# Mutating a minibinder against a DUF1330 protein

A phenylalanine sits on a loop at the very start of our target, a DUF1330 domain-containing protein from Pseudomonadota. Together with nearby helices, that loop forms a site of mixed oily and charged side chains, which a 71-residue helical minibinder is modelled to cover.

Target sequence: MVAFSPDALSAFLDADDTSAIVMLNLIRFEPDAGRERYHRYLRMAEPILARFGAGIVFSGDGLPVLTSGQAQAWDAVTLVQYPNRAAFKHMIADAEYQRAFEVGRSAITDIVLQPFNGISL

Starting binder: LSAEEQIKIIMEVAGRWVGNFGHTIAYIMALVMIEEGDAEAKREARELVAKIKPMTTEEFDEYVKEYLESQ

Predicted starting complex, target first:
């Protein structure tokens, strides 16, 4: 079952940090047409993300995993850039996004959602 | 919308989602209501956040069910 950690979410949203983030989404698809529904969700979500100044910076379907161990393979990755954490919060509260996510949720058996700060190389 | 109507919308949205997604959506919507609402809306949203934030998924699902049944 996909679940948020309430404590982690609270700490993330309450932090006094306005820098941009990239949100990692790792996805395992529902077997019955999950890939198609997830791609449809991404197309629905893209213009909504733009209203909050956010955008998909990469999305891809998984190739066979190269490492061994439990739970190593993922069916898709999507990287979403948000200009700040408030943009993520406001997007989740948006009714149009919630309707799009009904499609996306139906496509997903498992998800990792992890924010990252960018680094300069 | 009144504070009471905004709380009802949050709980109705949460009731459409089984499990942790409903809890998470309700929590985030309440945080936005605190940020954007008038004094009454902020007070109501803060009370909701205080109540639902410590709940388990099972506790939250029961809470939403009871709330919606009382409406």
């Amino acid at each position: 079952m996909v679940a948020f950690s309430p404590d982690a979410l609270s700490a993330f949203l309450d932090a006094d940090d306005t820098s941009a983030i990239v949100m990692l989404n790792l996805i395992r698809f529902e077997p019955d047409a999950g890939r198609e529904r997830y791609h449809r969700y991404l197309r629905m979500a893209e213009p909504i993300l733009a209203r909050f100044g956010a955008g998909i910076v990469f999305s891809g379907d998984g190739l066979p995993v190269l490492t061994s161990g439990q739970a190593q393979a993922w069916d898709a990755v999507t990287l979403v850039q948000y200009p700040n954490r408030a943009a993520f919060k406001h997007m989740i509260a948006d009714a149009e996004y919630q309707r799009a996510f009904e499609v996306g949720r139906s496509a997903i058996t498992d998800i990792v959602l992890q924010p990252f700060n960018g680094i300069s190389l | 919308l009144s504070a009471e109507e905004q709380i009802k919308i949050i709980m109705e949205v949460a009731g459409r989602w089984v499990g942790n997604f409903g809890h998470t959506i309700a929590y985030i919507m309440a945080l936005v209501m605190i940020e954007e609402g008038d004094a009454e809306a902020k007070r109501e949203a803060r009370e909701l956040v205080a109540k639902i934030k410590p709940m388990t998924t099972e506790e939250f699902d029961e809470y939403v069910k009871e709330y919606l049944e009382s409406q």

Every structure and binding effect here is computed, and none is measured. Each mutant is compared with the parent, the best design so far. Mutations are always in the binder.

## N20V/Y27T

How does N20V/Y27T alter recognition of the target? On binder helix 2, N20 touches target A3 and hydrogen-bonds to the F4 backbone, while Y27 lies against target L9 and hydrogen-bonds to S10.

Predicted recognition worsens, and no reliable binding arrangement emerges. Losing those hydrogen bonds may matter, but either mutation could be responsible.

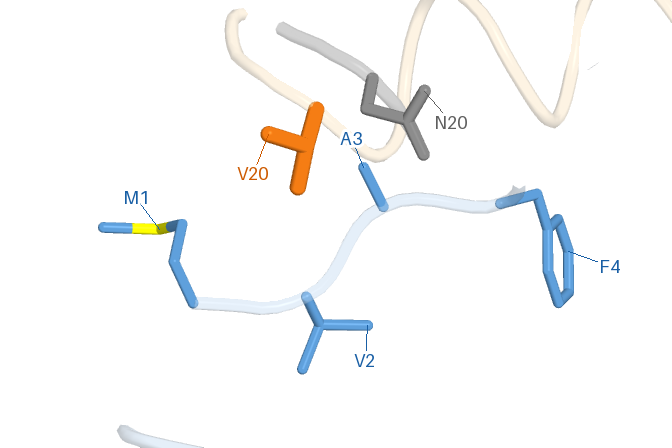
N20V near target M1, V2, A3 and F4, with the old side chain gray, the new one orange and target residues blue. The close-ups each come from a single predicted structure, whose polar contacts are dashed; the discussion ignores those that don't recur across predictions.

## I28L

What happens to binding with I28L? I28, on helix 2, nestles among target L9, K89 and I92.

Predicted binding decreases, and the binder's placement becomes uncertain. Leucine is as large and oily as isoleucine, so this spot probably cares where the side chain branches.

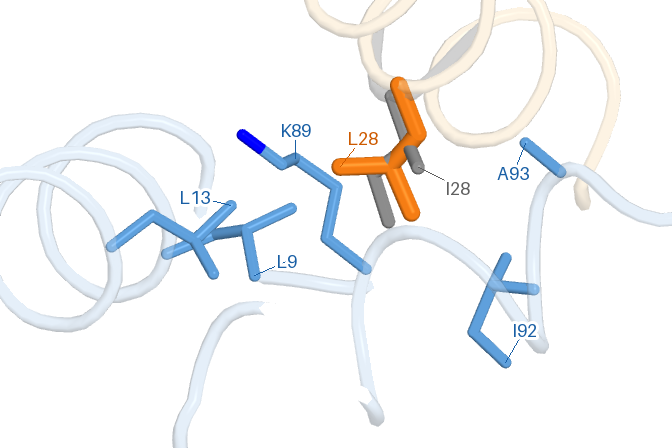
I28L among target L9, L13, K89, I92 and A93.

## W17H

Which way does W17H shift affinity? W17, on helix 1, rests against target F101, E102 and R105.

Predicted affinity rises, and this mutant becomes the parent. Histidine keeps the F101 and E102 contacts, while binder V13 and M29 now reach target Q98. A smaller, more polar ring may suit this partly charged patch and let its neighbours settle closer.

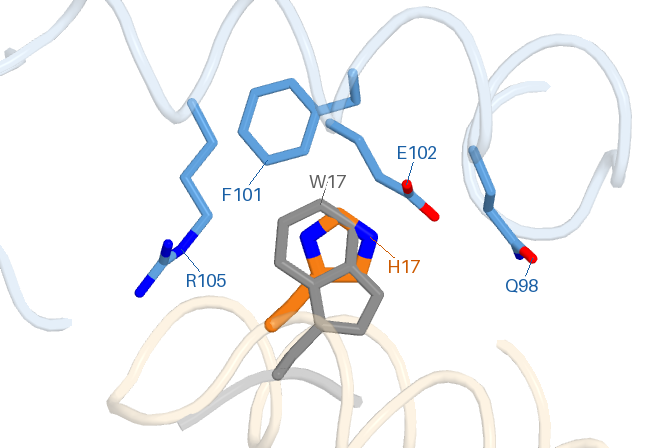
W17H beside target Q98, F101, E102 and R105.

## I28E

Is there any binding benefit from I28E? It replaces the isoleucine lying against target L9, K89 and I92.

None: it is a large predicted liability, with no convincing complex. The likely cost is burying a charge among oily side chains, even with K89 nearby.

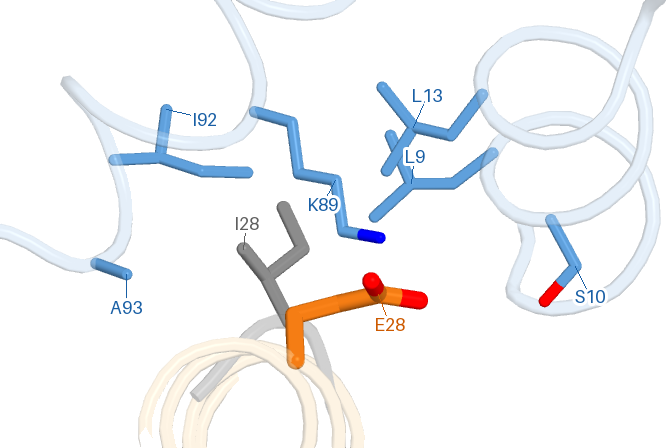
I28E among target L9, L13, K89 and I92.

## L31F

How does L31F change recognition? L31, on helix 2, only grazes target L13 and K89.

Modelled recognition worsens. The ring reaches target L13 and D14, but binder H17 loses contact with target E102, and binder V32 with target H90. Extra bulk here may disturb the fit elsewhere.

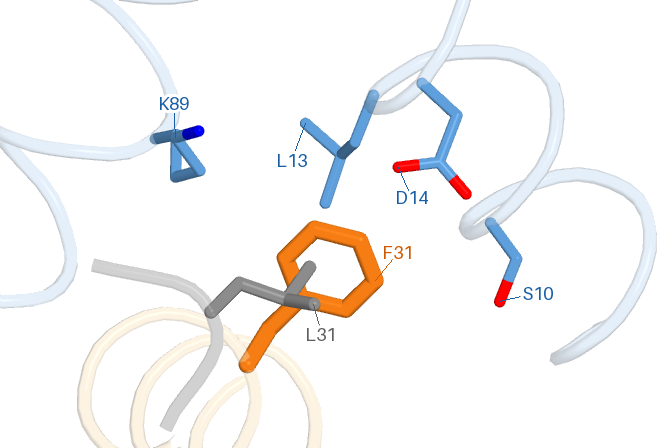
L31F beside target S10, L13, D14 and K89.

## H17W/V32D

What does H17W/V32D do to binding? H17 touches target F101 and E102, and V32, on helix 2, sits against target K89, H90 and A93.

Predicted binding falls sharply, leaving no dependable arrangement. Tryptophan has already proved the less favored residue at 17, and aspartate probably spoils valine's nonpolar fit, though their shares cannot be separated.

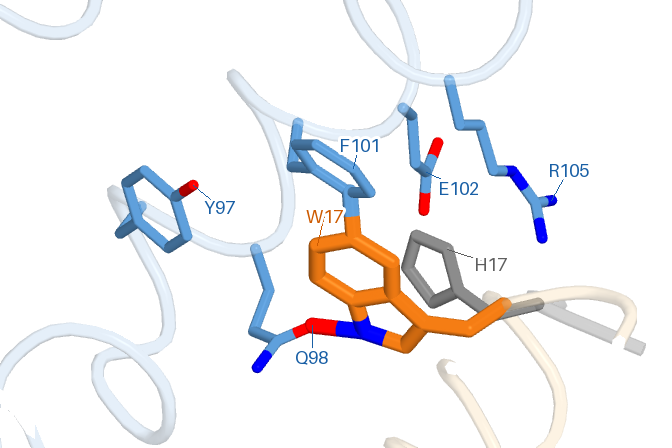
H17W beside target Y97, Q98, F101, E102 and R105.

## V18G/F21W

In which direction does V18G/F21W move affinity? V18, in a loop, brushes target R105, while F21, on helix 2, lies against target F101, R105 and I111.

Predicted affinity goes up, and both mutations join W17H in the parent. W21 keeps those partners and adds target F4, G18 makes no lasting contact, and binder H17 gains a hydrogen bond to target Q98. The broader ring may fill the site better, and glycine may ease the turn.

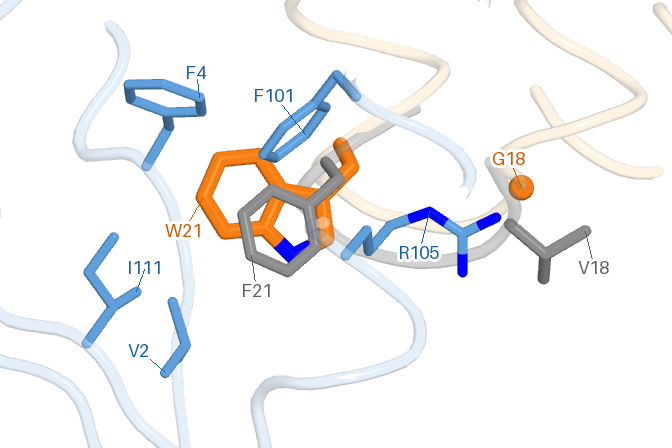
V18G/F21W with target V2, F4, F101, R105 and I111.

## L31I/E36L

Does binding gain anything from L31I/E36L? In this parent, L31 leans on target K89, and E36, farther along helix 2, skims target H90.

No, the pair is a large predicted liability. Neither new side chain holds a contact, and the binder shifts, losing hydrogen bonds to target R105. The modest contacts being replaced do not readily explain so large a drop.

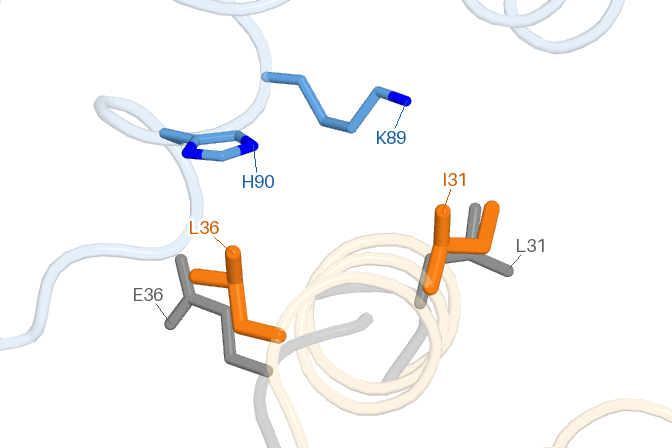
L31I/E36L near target K89 and H90.

## V13Q/H17D

How does V13Q/H17D affect recognition? V13, on helix 1, touches target Q98. H17 hydrogen-bonds to target Q98 and R105 and rests on F101 and E102.

Predicted recognition worsens. Q13 still touches Q98, while D17 forms a salt bridge with R105 but sits near the negative E102. Repulsion and lost ring packing may outweigh the bridge, although Q13 could contribute.

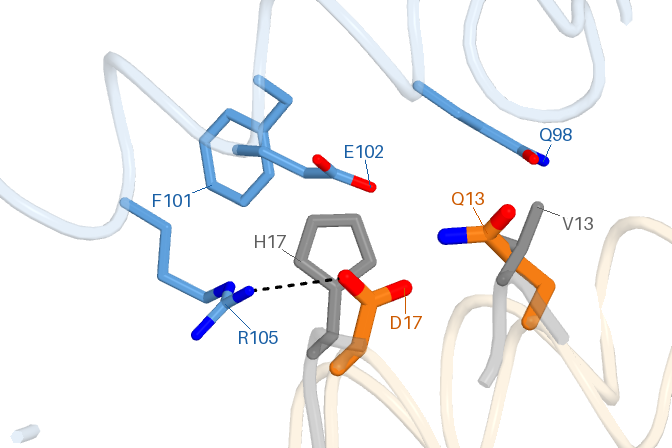
V13Q/H17D beside target Q98, F101, E102 and R105.

## W21F

What happens to binding if W21F restores the smaller ring? W21 contacts target F4, F101, R105 and I111.

Predicted binding decreases. F21 picks up target M1 but loses I111, and binder H17 loses its hydrogen bond to target Q98. With G18 held constant, tryptophan is preferred in this parent, perhaps for its reach.

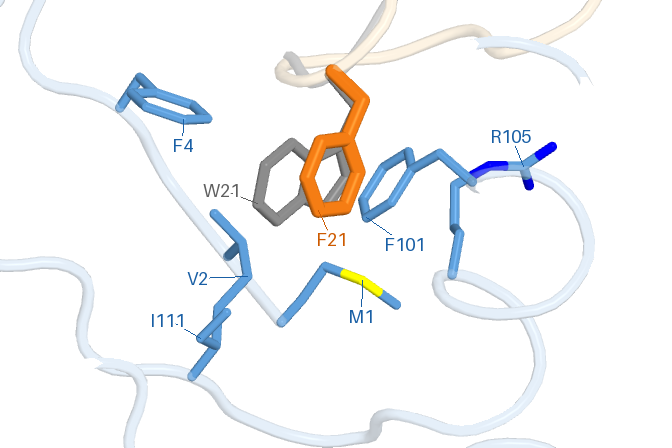
W21F among target M1, F4, F101, R105 and I111.

## N20D/I25Y

Where does N20D/I25Y send affinity? N20 touches target A3 and F4 and bonds to the F4 backbone. I25, on helix 2, meets target Q98 and F101.

Predicted affinity drops steeply. D20 keeps only A3, and Y25 only Q98. Aspartate lacks asparagine's hydrogen-bond donor and tyrosine may be too bulky, so either could be at fault.

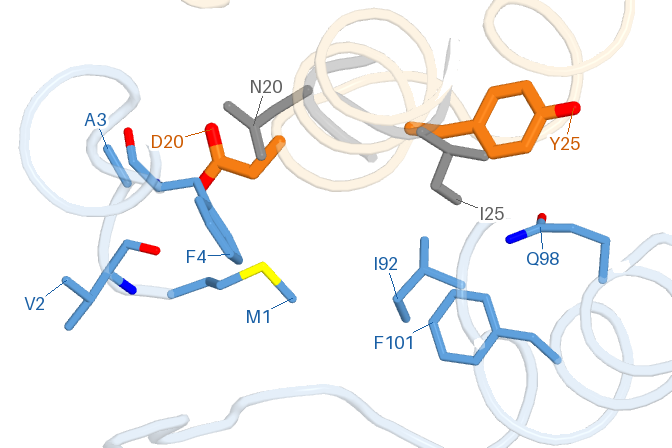
N20D/I25Y with target A3, F4, I92, Q98 and F101.

## N20M

Is there a binding benefit from N20M? It replaces the asparagine that lies along target A3 and F4 and bonds to the backbone there.

Yes, a predicted benefit, and N20M is carried forward. Methionine gives up the hydrogen bond but spans target V2, A3 and F4, while binder K53 gains contact with target P6. A longer, flexible side chain may follow this loop more easily.

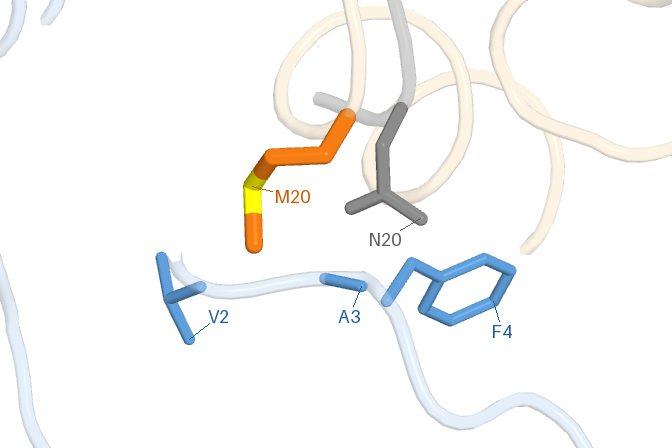
N20M along target V2, A3 and F4.

## H17E

How does H17E alter recognition? H17 now touches target F101, E102 and R105, with hydrogen bonds to R105 and the Q98 backbone.

Computed recognition worsens. Like aspartate, glutamate pairs with R105 but brings negative charge close to E102. This single mutation strengthens the inference that an acid suits the spot poorly.

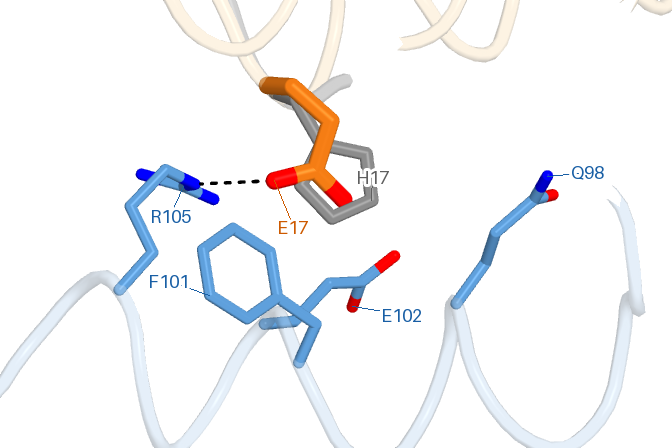
H17E beside target Q98, F101, E102 and R105.

## M20E

What becomes of binding with M20E? M20 stretches across target V2, A3 and F4.

Predicted binding stays about the same, and the parent keeps methionine. E20 touches only A3, while contacts elsewhere come and go. Oiliness alone therefore seems not to explain methionine's advantage over asparagine. Length and flexibility, which glutamate shares, may count too.

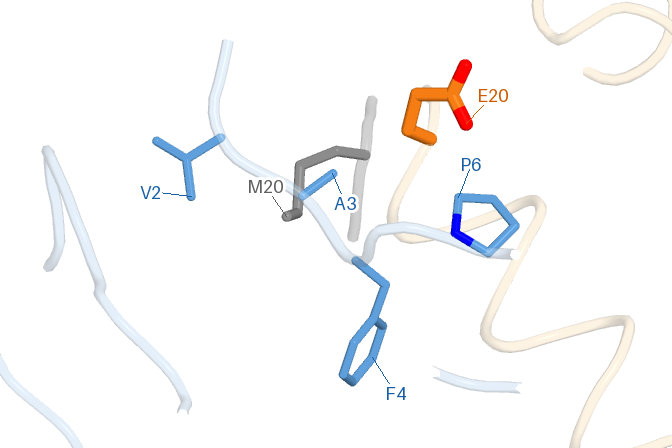
M20E near target V2, A3, F4 and P6.

## W21F/T57D

Which way does affinity go with W21F/T57D? W21 rests on target F101, R105 and I111, while T57, on helix 4, has no persistent target contact.

Predicted affinity rises, and the pair enters the parent. F21 keeps those partners and adds target M1 and I108. D57 touches target A3 and hydrogen-bonds to the F4 backbone. Since W21F alone is unfavorable in an earlier parent, D57 plausibly helps, but it is never tested alone, and M20 may change which ring fits.

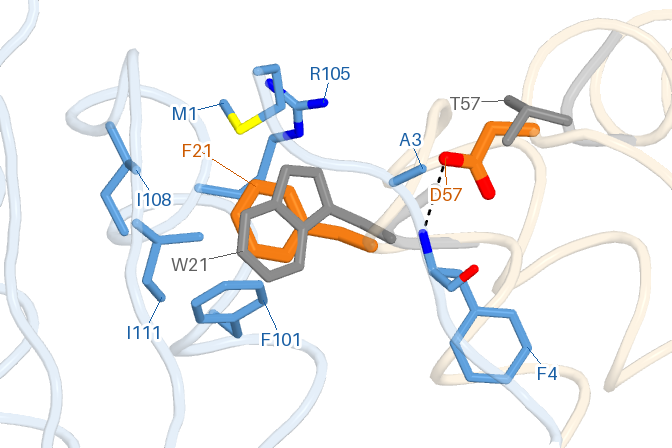
W21F/T57D with target M1, A3, F4, F101, R105, I108 and I111.

## G18D/E35I

Does G18D/E35I offer any binding benefit? G18 lies just within reach of target R105. E35, on helix 2, forms a salt bridge with target K89 and a hydrogen bond to H90.

None: predicted binding is far worse, and the binder has no trustworthy placement. Isoleucine cannot make glutamate's polar contacts, and aspartate may strain the loop, but neither effect is isolated.

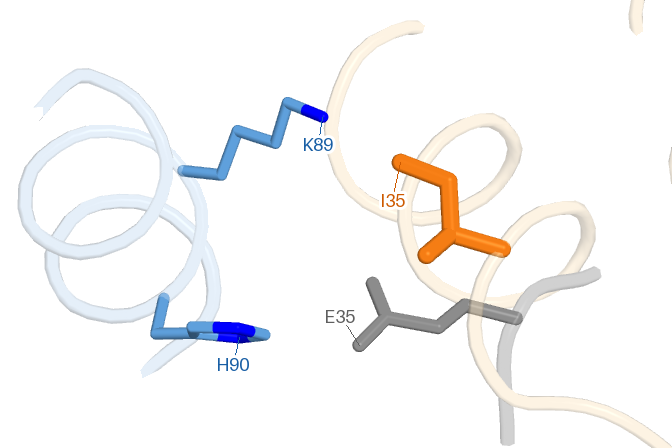
E35I beside target K89 and H90.

## W17H/V18G/N20M/T57D

The best design of the series carries these four mutations, with position 21 back at phenylalanine. It is predicted to bind far better than the start, through a confidently modelled interface.

Final binder: LSAEEQIKIIMEVAGRHGGMFGHTIAYIMALVMIEEGDAEAKREARELVAKIKPMTDEEFDEYVKEYLESQ

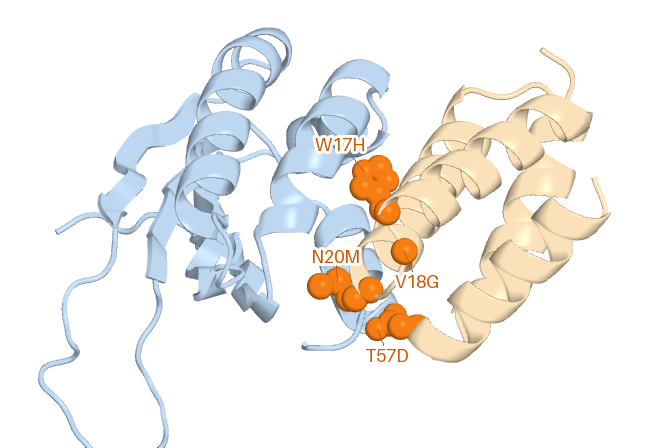
The whole final complex, with the target pale blue, the binder pale orange and side chains that differ from the start as orange spheres.

## What this target wants

The predictions favor a largely nonpolar face on binder helix 2: isoleucine at 28 against target L9 and I92, valine at 32 against target K89 and A93, and an aromatic ring at 21 against target F101, R105 and I111. The better ring may depend on its neighbours.

Around that face, they favor histidine at binder position 17, between target Q98, E102 and R105, and a long, flexible side chain at 20, either methionine or glutamate. The best design also has glycine at 18, an aspartate at 57 bonded to the target's F4 backbone, and salt bridges from binder R16 to target E102 and binder E35 to target K89, though none of these is tested alone.

The predictions argue against an acid or tryptophan at 17, leucine or especially glutamate at 28, and phenylalanine at 31. Tyrosine at 25, aspartate at 32, isoleucine at 35 and L31I/E36L also warrant caution, although that evidence comes only from paired mutations.